Interviewer: How does this 91-residue minibinder sit on its target, a DinB family protein from Thermaceae?

Starting design: MRASREERAEVIRAFHYLAAVDGRREFRERGRFIRRLLRRIRGKIDPEAYRRAREVLERALEAAEREGRLSLEEARRYAREGIAILREFAR

Target: MDKAELKRIIAAHDWLWAQWWPALLTLSPQQARQAVGGSFPSLSATTAHMVWAEAAWLERLRGRAPMPAPAHPADLEGLYGLWQQIAAERQDWLEHADPDARITYTYSGGTATNTVAEIVLHFISHAHFHRGQLASQMRLLGLQPPSVHLIGFFRL

Predicted structure:
């Protein structure tokens, strides 16, 4: 994967977030916090995990230890502000990124080494996995999730 | 001498984390972390920016110690003010 391809996949990831944030930000606090099940119990908990995961991977890409994940419940407006900050920092980092560079980092299972491209593919895939969970959680609350998929970005 | 773009971004991100918190215990934990970050860049940023950001952080922590949903919302508003202060002086 070259740098142009890496940038395009990241743009698709951000395009999906641009569809999802309006849906999340219209939730009442009760809807956002209601326990409905899944890997994380609520829409706000799932979203918090997704945003923290992106933040954590950016820190690792920069050679830093990530901050601990927040406890739940989490405020969706605050999470959006955090995500906007992370996305801006990621865009700045991306201008100088090398897809083939090897990153050694720590995680709960120890130490690992992966390329930049592998890490980017991972956090994009991870976000999409949890978007499926968000969609299911919204339907369990009687809500309509965004009807968007990655392929839609590549049709533009 | 000056704080790097990255050092400033770290503090701003930490305030964003604080603005996302919806629990008093976690708010205190993250607020203490931000105190450390601010201390680390003291003398590397505009003294007025440091003073105002530190003051706003302490108001946020005081608000978070009070009971009630409105006090935590107030605490988060102070955290957002910290973001604005740090961005203003960073240009």
């Amino acid at each position: 994967m070259d740098k142009a391809e890496l940038k395009r996949i990241i743009a698709a990831h951000d395009w999906l977030w641009a569809q999802w944030w309006p849906a999340l930000l219209t939730l009442s606090p009760q809807q956002a916090r209601q326990a409905v099940g899944g890997s994380f119990p609520s829409l706000s908990a799932t979203t918090a995990h997704m945003v923290w995961a992106e933040a954590a991977w950016l820190e690792r890409l920069r050679g830093r230890a990530p901050m601990p994940a927040p406890a739940h419940p989490a405020d969706l407006e605050g999470l959006y502000g955090l995500w906007q900050q992370i996305a801006a920092e990621r865009q700045d980092w991306l201008e100088h990124a090398d897809p083939d560079a090897r990153i050694t980092y720590t995680y709960s299972g120890g130490t690992a080494t992966n390329t930049v491209a592998e890490i980017v593919l991972h956090f994009i895939s991870h976000a999409h996995f949890h978007r499926g969970q968000l969609a299911s959680q919204m339907r369990l609350l009687g809500l309509q999730p965004p009807s968007v998929h990655l392929i839609g970005f590549f049709r533009l | 001498m000056r704080a790097s773009r990255e050092e400033r971004a770290e503090v701003i991100r930490a305030f964003h984390y604080l603005a996302a918190v919806d629990g008093r215990r976690e708010f205190r934990e993250r607020g203490r972390f931000i105190r450390r970050l601010l201390r680390r860049i003291r003398g590397k940023i505009d003294p007025e920016a440091y003073r105002r950001a530190r003051e706003v952080l302490e108001r946020a922590l005081e608000a978070a110690e009070r009971e009630g949903r409105l006090s935590l919302e107030e605490a988060r508003r102070y955290a957002r003010e910290g973001i604005a202060i740090l961005r203003e002086f960073a240009r």

Designer: Binder helix 1 lies across the target's helices, near W52, L82, Q85 and E89. The following loop and helix 2 meet the target loop from M67 to D75, while helix 4 reaches target D75 and Q85. All structures and effects on binding discussed here are computed rather than measured.

Interviewer: Taking this design as the baseline, what do the binder replacements E26I/F33V do?

Designer: The candidate underperforms badly in silico, with no reliable placement on the target. Binder E26 originally touches target P70 and hydrogen-bonds to A71's backbone, while F33 covers target M67. Isoleucine's side chain cannot hydrogen-bond and valine covers less, so either could be responsible.

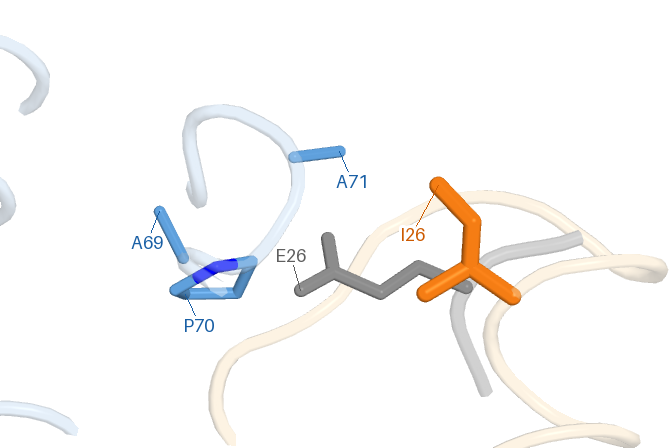
E26I is shown with the old side chain gray, the new one orange, and target A69, P70 and A71 blue. Dashes in these pictures mark polar contacts in a single prediction; the discussion ignores those that don't recur across predictions.

Interviewer: What about I12N?

Designer: It underperforms in silico. This helix 1 position trades packing against target Q85 for a hydrogen bond, while binder R87 loses its own bond to Q85. The two may compete for one partner.

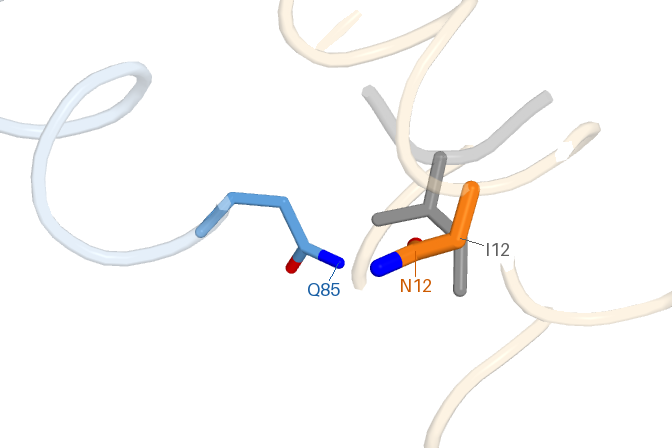
I12N appears beside target Q85.

Interviewer: And A9L/A20P?

Designer: That pair underperforms heavily in silico, leaving the pose uncertain. In the baseline, binder A9 grazes target Q85 and E89, and A20 shares a backbone hydrogen bond with target D75. Proline could distort the end of helix 1, or leucine could crowd the interface.

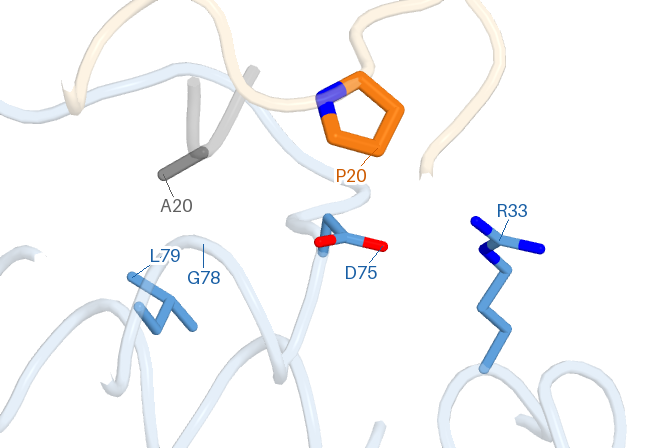
A20P is overlaid on the earlier pose, with target R33, D75, G78 and L79.

Interviewer: How does R76K fare?

Designer: It roughly matches the baseline in silico and is not kept. Lysine on helix 4 forms a salt bridge with target D75, perhaps offset by losses elsewhere, including binder A20's backbone bond.

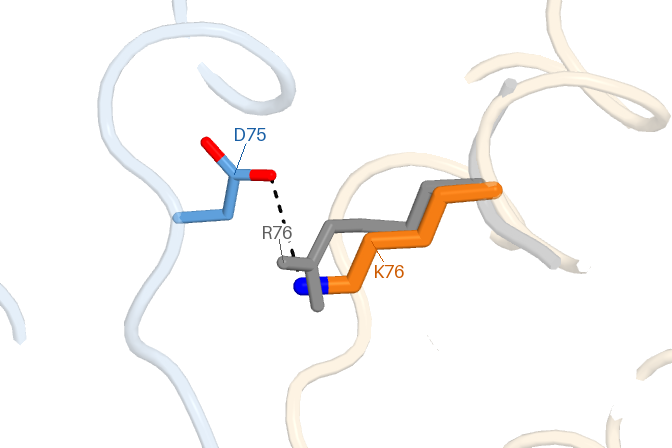
R76K is drawn with target D75.

Interviewer: What happens with D22N?

Designer: It outperforms in silico and becomes the baseline. This loop residue gives up its salt bridge with target R33 for packing and a backbone hydrogen bond with target H72. Binder A20 moves its backbone bond from target D75 to A74, so the benefit may come from the loop resettling.

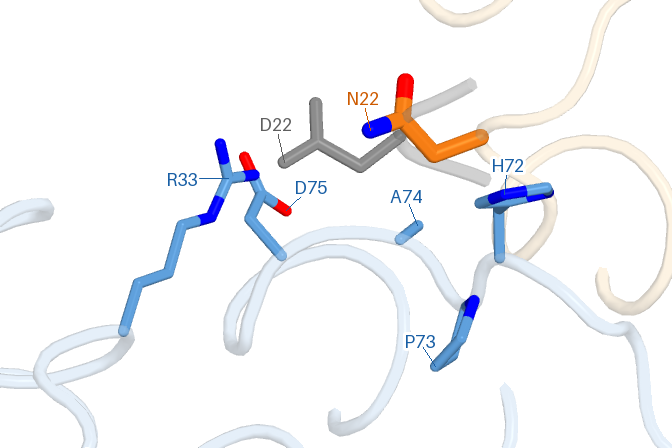
D22N is shown among target R33, H72, P73, A74 and D75.

Interviewer: And R87V?

Designer: In silico it underperforms by a wide margin, without a dependable pose. Valine cannot reproduce arginine's hydrogen bond from helix 4 to target Q85, which may explain the loss.

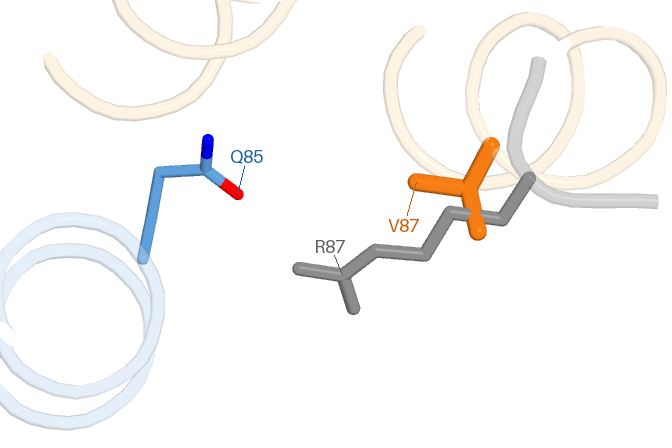
R87V appears with target Q85.

Interviewer: What comes of I12Y/E26H?

Designer: The candidate greatly underperforms in silico, and its placement is unresolved. Binder I12 now only brushes target Q85, while E26 still holds the target loop. Tyrosine's bulk or histidine's different shape could interfere, but their effects cannot be separated.

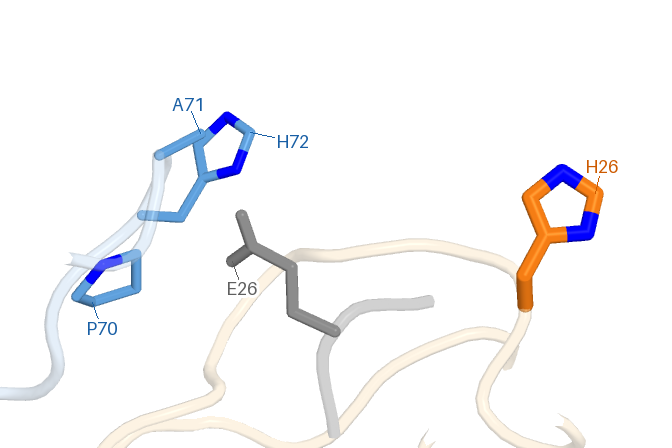
E26H is overlaid on the earlier pose, beside target P70, A71 and H72.

Interviewer: What does E26I do alone?

Designer: It underperforms severely in silico, with no trustworthy pose. This replacement is therefore enough to harm the present baseline, plausibly by removing the hydrogen bond to target A71.

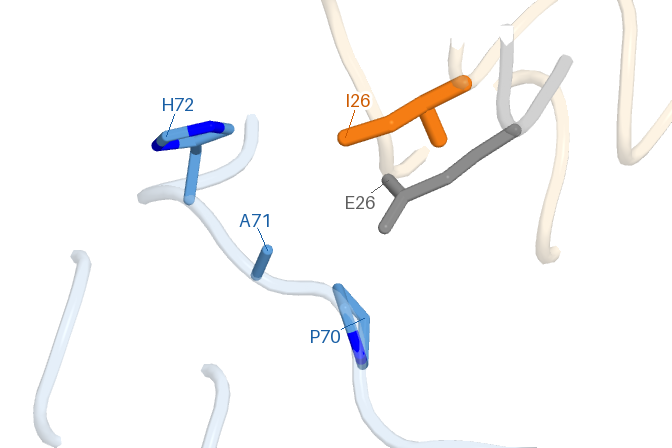
E26I is drawn near target P70, A71 and H72.

Interviewer: And E26L?

Designer: Leucine also underperforms sharply in silico and finds no clear placement. It suits helices better than isoleucine, so the likelier shared problem is losing glutamate's polar contact with the target backbone.

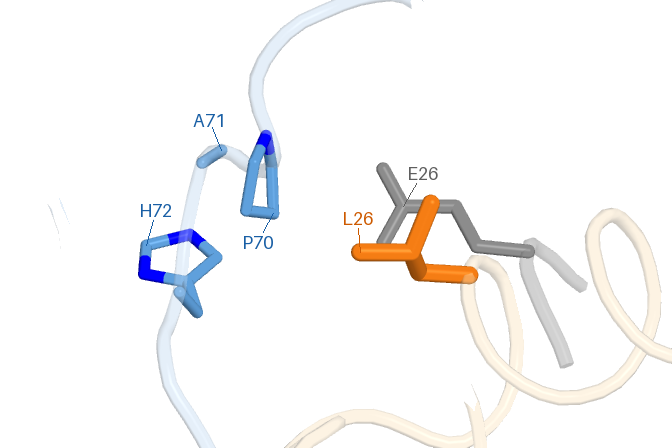
E26L appears alongside target P70, A71 and H72.

Interviewer: How about R13I?

Designer: It underperforms in silico. Arginine on helix 1 bridges target E59 and E89, despite the positive target residues R62 and R64 nearby. Isoleucine instead rests against target M67 and Q85, apparently a poor exchange for those charge pairs.

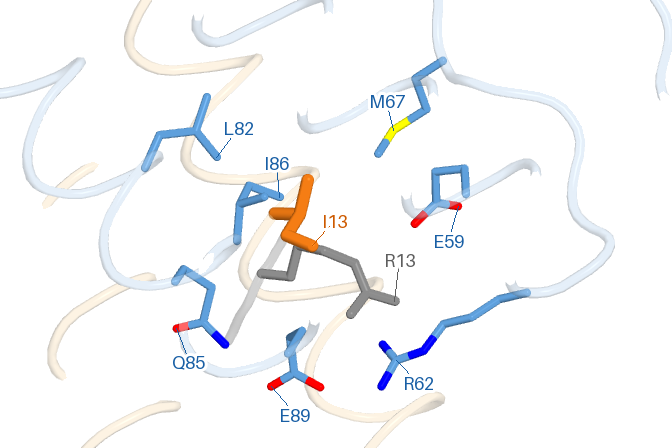
R13I is shown with target residues including E59, M67, Q85 and E89.

Interviewer: What does H16K do?

Designer: It underperforms drastically in silico, yielding no credible pose. Histidine on helix 1 nestles against target G81, L82 and Q85 and hydrogen-bonds to G81's backbone. A compact ring probably fits the space over glycine better than a long, charged chain.

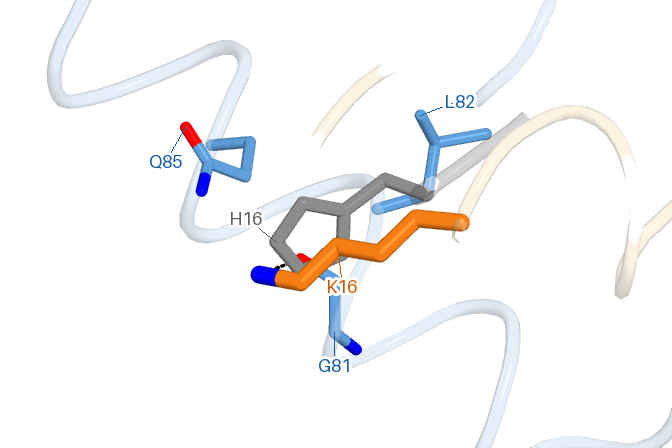
H16K appears with target G81, L82 and Q85.

Interviewer: And V21M/A90E?

Designer: Together they outperform in silico, and both carry forward. In the binder loop, methionine keeps valine's contact with target P70 and also reaches W52. Position 90 on helix 4 has no lasting target contact either way. Added hydrophobic packing is a plausible cause, though neither replacement is tested alone.

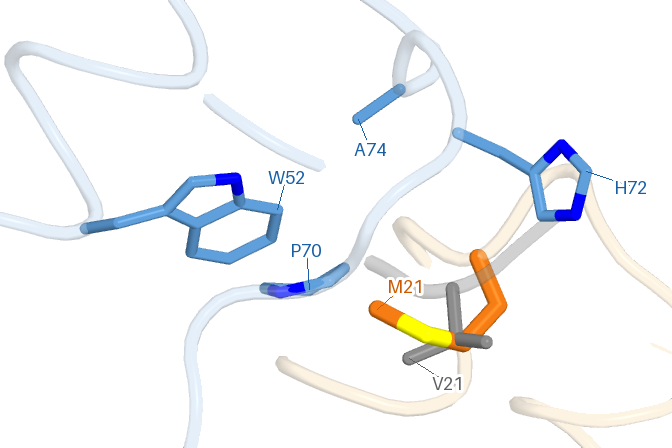
V21M is drawn with target W52, P70, H72 and A74.

Interviewer: What about E65R?

Designer: This candidate outperforms in silico and becomes the baseline. Neither side chain at this helix 3 position consistently touches the target. Elsewhere, binder N22 gains packing against target A74, and binder R76 a salt bridge with target D75, so the effect may be indirect.

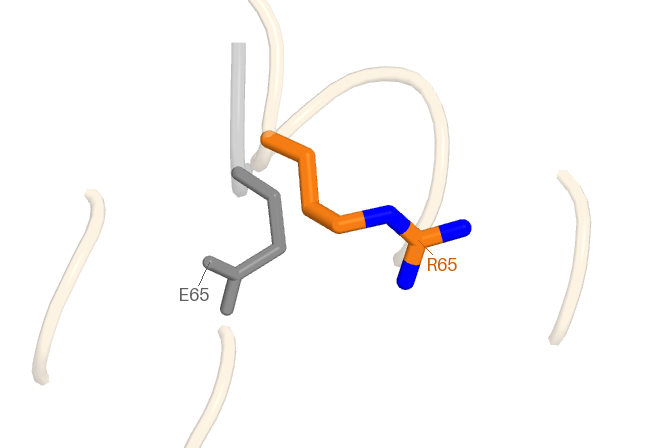
E65R is shown with no target residue close enough to draw.

Interviewer: How does M1S fare?

Designer: It underperforms strongly in silico. Neither terminal residue steadily engages the target. Binder R5 loses its bridge to target D92, and binder M21 and R30 lose packing against target P70, but the contacts do not explain why.

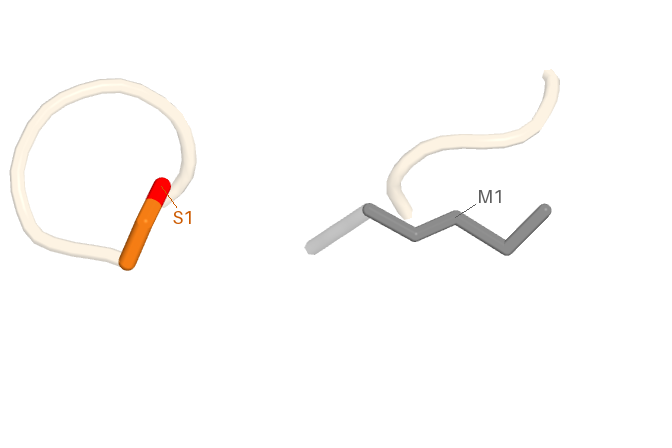
M1S is shown with the old binder overlaid on the new pose and no target residue nearby.

Interviewer: And A9H?

Designer: In silico, it underperforms. Both side chains lie against target E89 from helix 1, so the contacts offer no explanation.

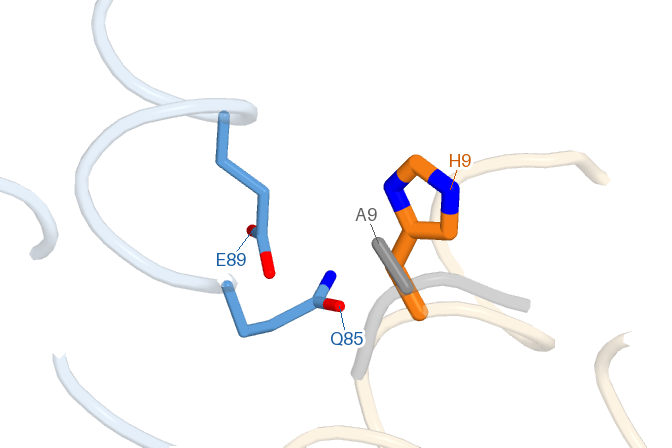
A9H appears beside target Q85 and E89.

Interviewer: What happens with A9H/R30Q?

Designer: The pair underperforms by a large margin in silico. Binder H9 still touches target E89. On helix 2, R30 bonds to target P68's backbone and leans on P70, whereas glutamine merely skims target M67. Since A9H alone costs less, losing arginine's reach probably adds to the damage.

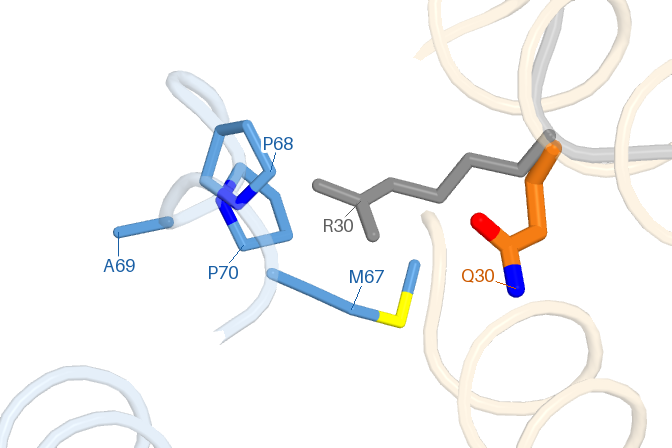
R30Q is drawn with target M67, P68, A69 and P70.

Interviewer: What does N22D do?

Designer: It outperforms in silico and is kept. Asparagine here touches target P73 and A74; aspartate retains A74 and restores the salt bridge with target R33. This reverses an earlier gain, suggesting that context matters: asparagine's backbone bond to target H72 is already lost with V21M/A90E, which may tip the balance toward charge pairing.

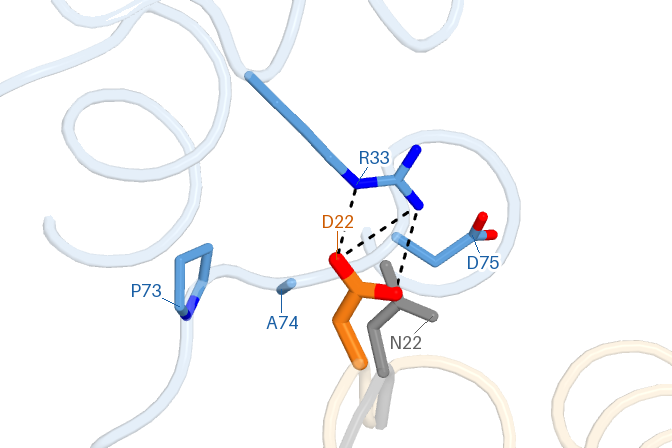
N22D appears among target R33, P73, A74 and D75.

Interviewer: And R76D?

Designer: It underperforms steeply in silico, with no reliable pose. Binder R76 now forms a salt bridge with target D75, and aspartate would probably turn that attraction into repulsion.

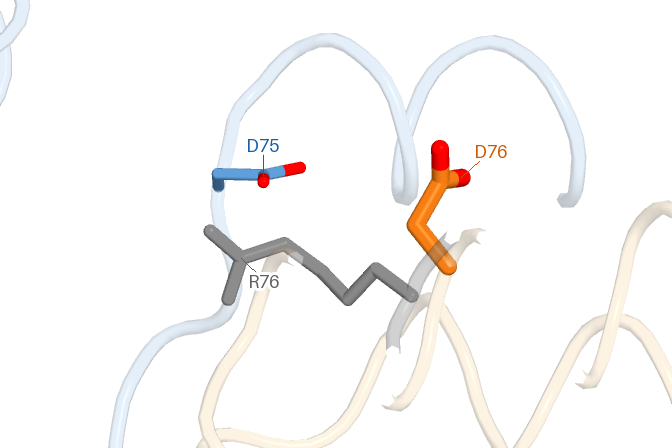
R76D is shown beside target D75.

Interviewer: Which design comes out best overall?

Designer: The one carrying V21M/E65R/A90E, with position 22 back at aspartate. It far outperforms the starting design in silico, and its interface is predicted with confidence.

Its sequence: MRASREERAEVIRAFHYLAAMDGRREFRERGRFIRRLLRRIRGKIDPEAYRRAREVLERALEAARREGRLSLEEARRYAREGIAILREFER

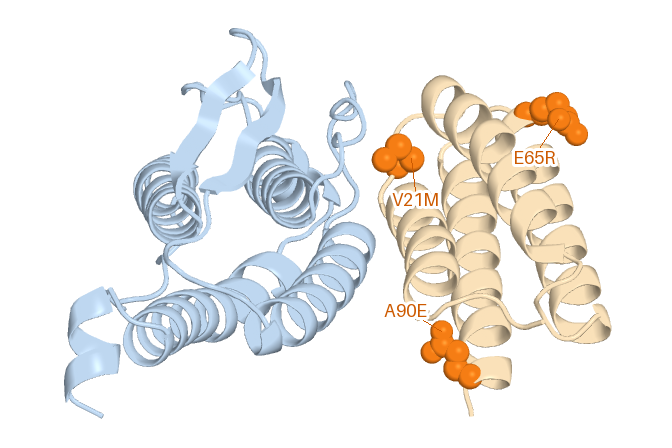
The final complex shows the target pale blue, the binder pale orange, and side chains that differ from the start as orange spheres.

Interviewer: What does this target want from a binder?

Designer: On helix 1, the predictions favor arginine at 13 for target E59 and E89, and histidine at 16 against target G81. Binder Y17 supplies aromatic packing against target W52 and L82, though it is never varied. Alanine is favored over histidine at 9, and A20 fits closely against target G78 and L79.

In the binder loop, they favor methionine at 21 reaching target W52, at least alongside binder E90, and in that setting aspartate at 22 for target R33. Helix 2 does best with the long polar side chains of E26 and R30 bonding to the target loop's backbone. Helix 4 does best with a positive charge at 76 for target D75 and arginine at 87 for target Q85.

They disfavor aliphatic replacements at binder 13, 26 and 87, asparagine at 12, lysine at 16 and aspartate at 76. They also favor binder M1 and R65, so positions without steady target contacts cannot be assumed free to change.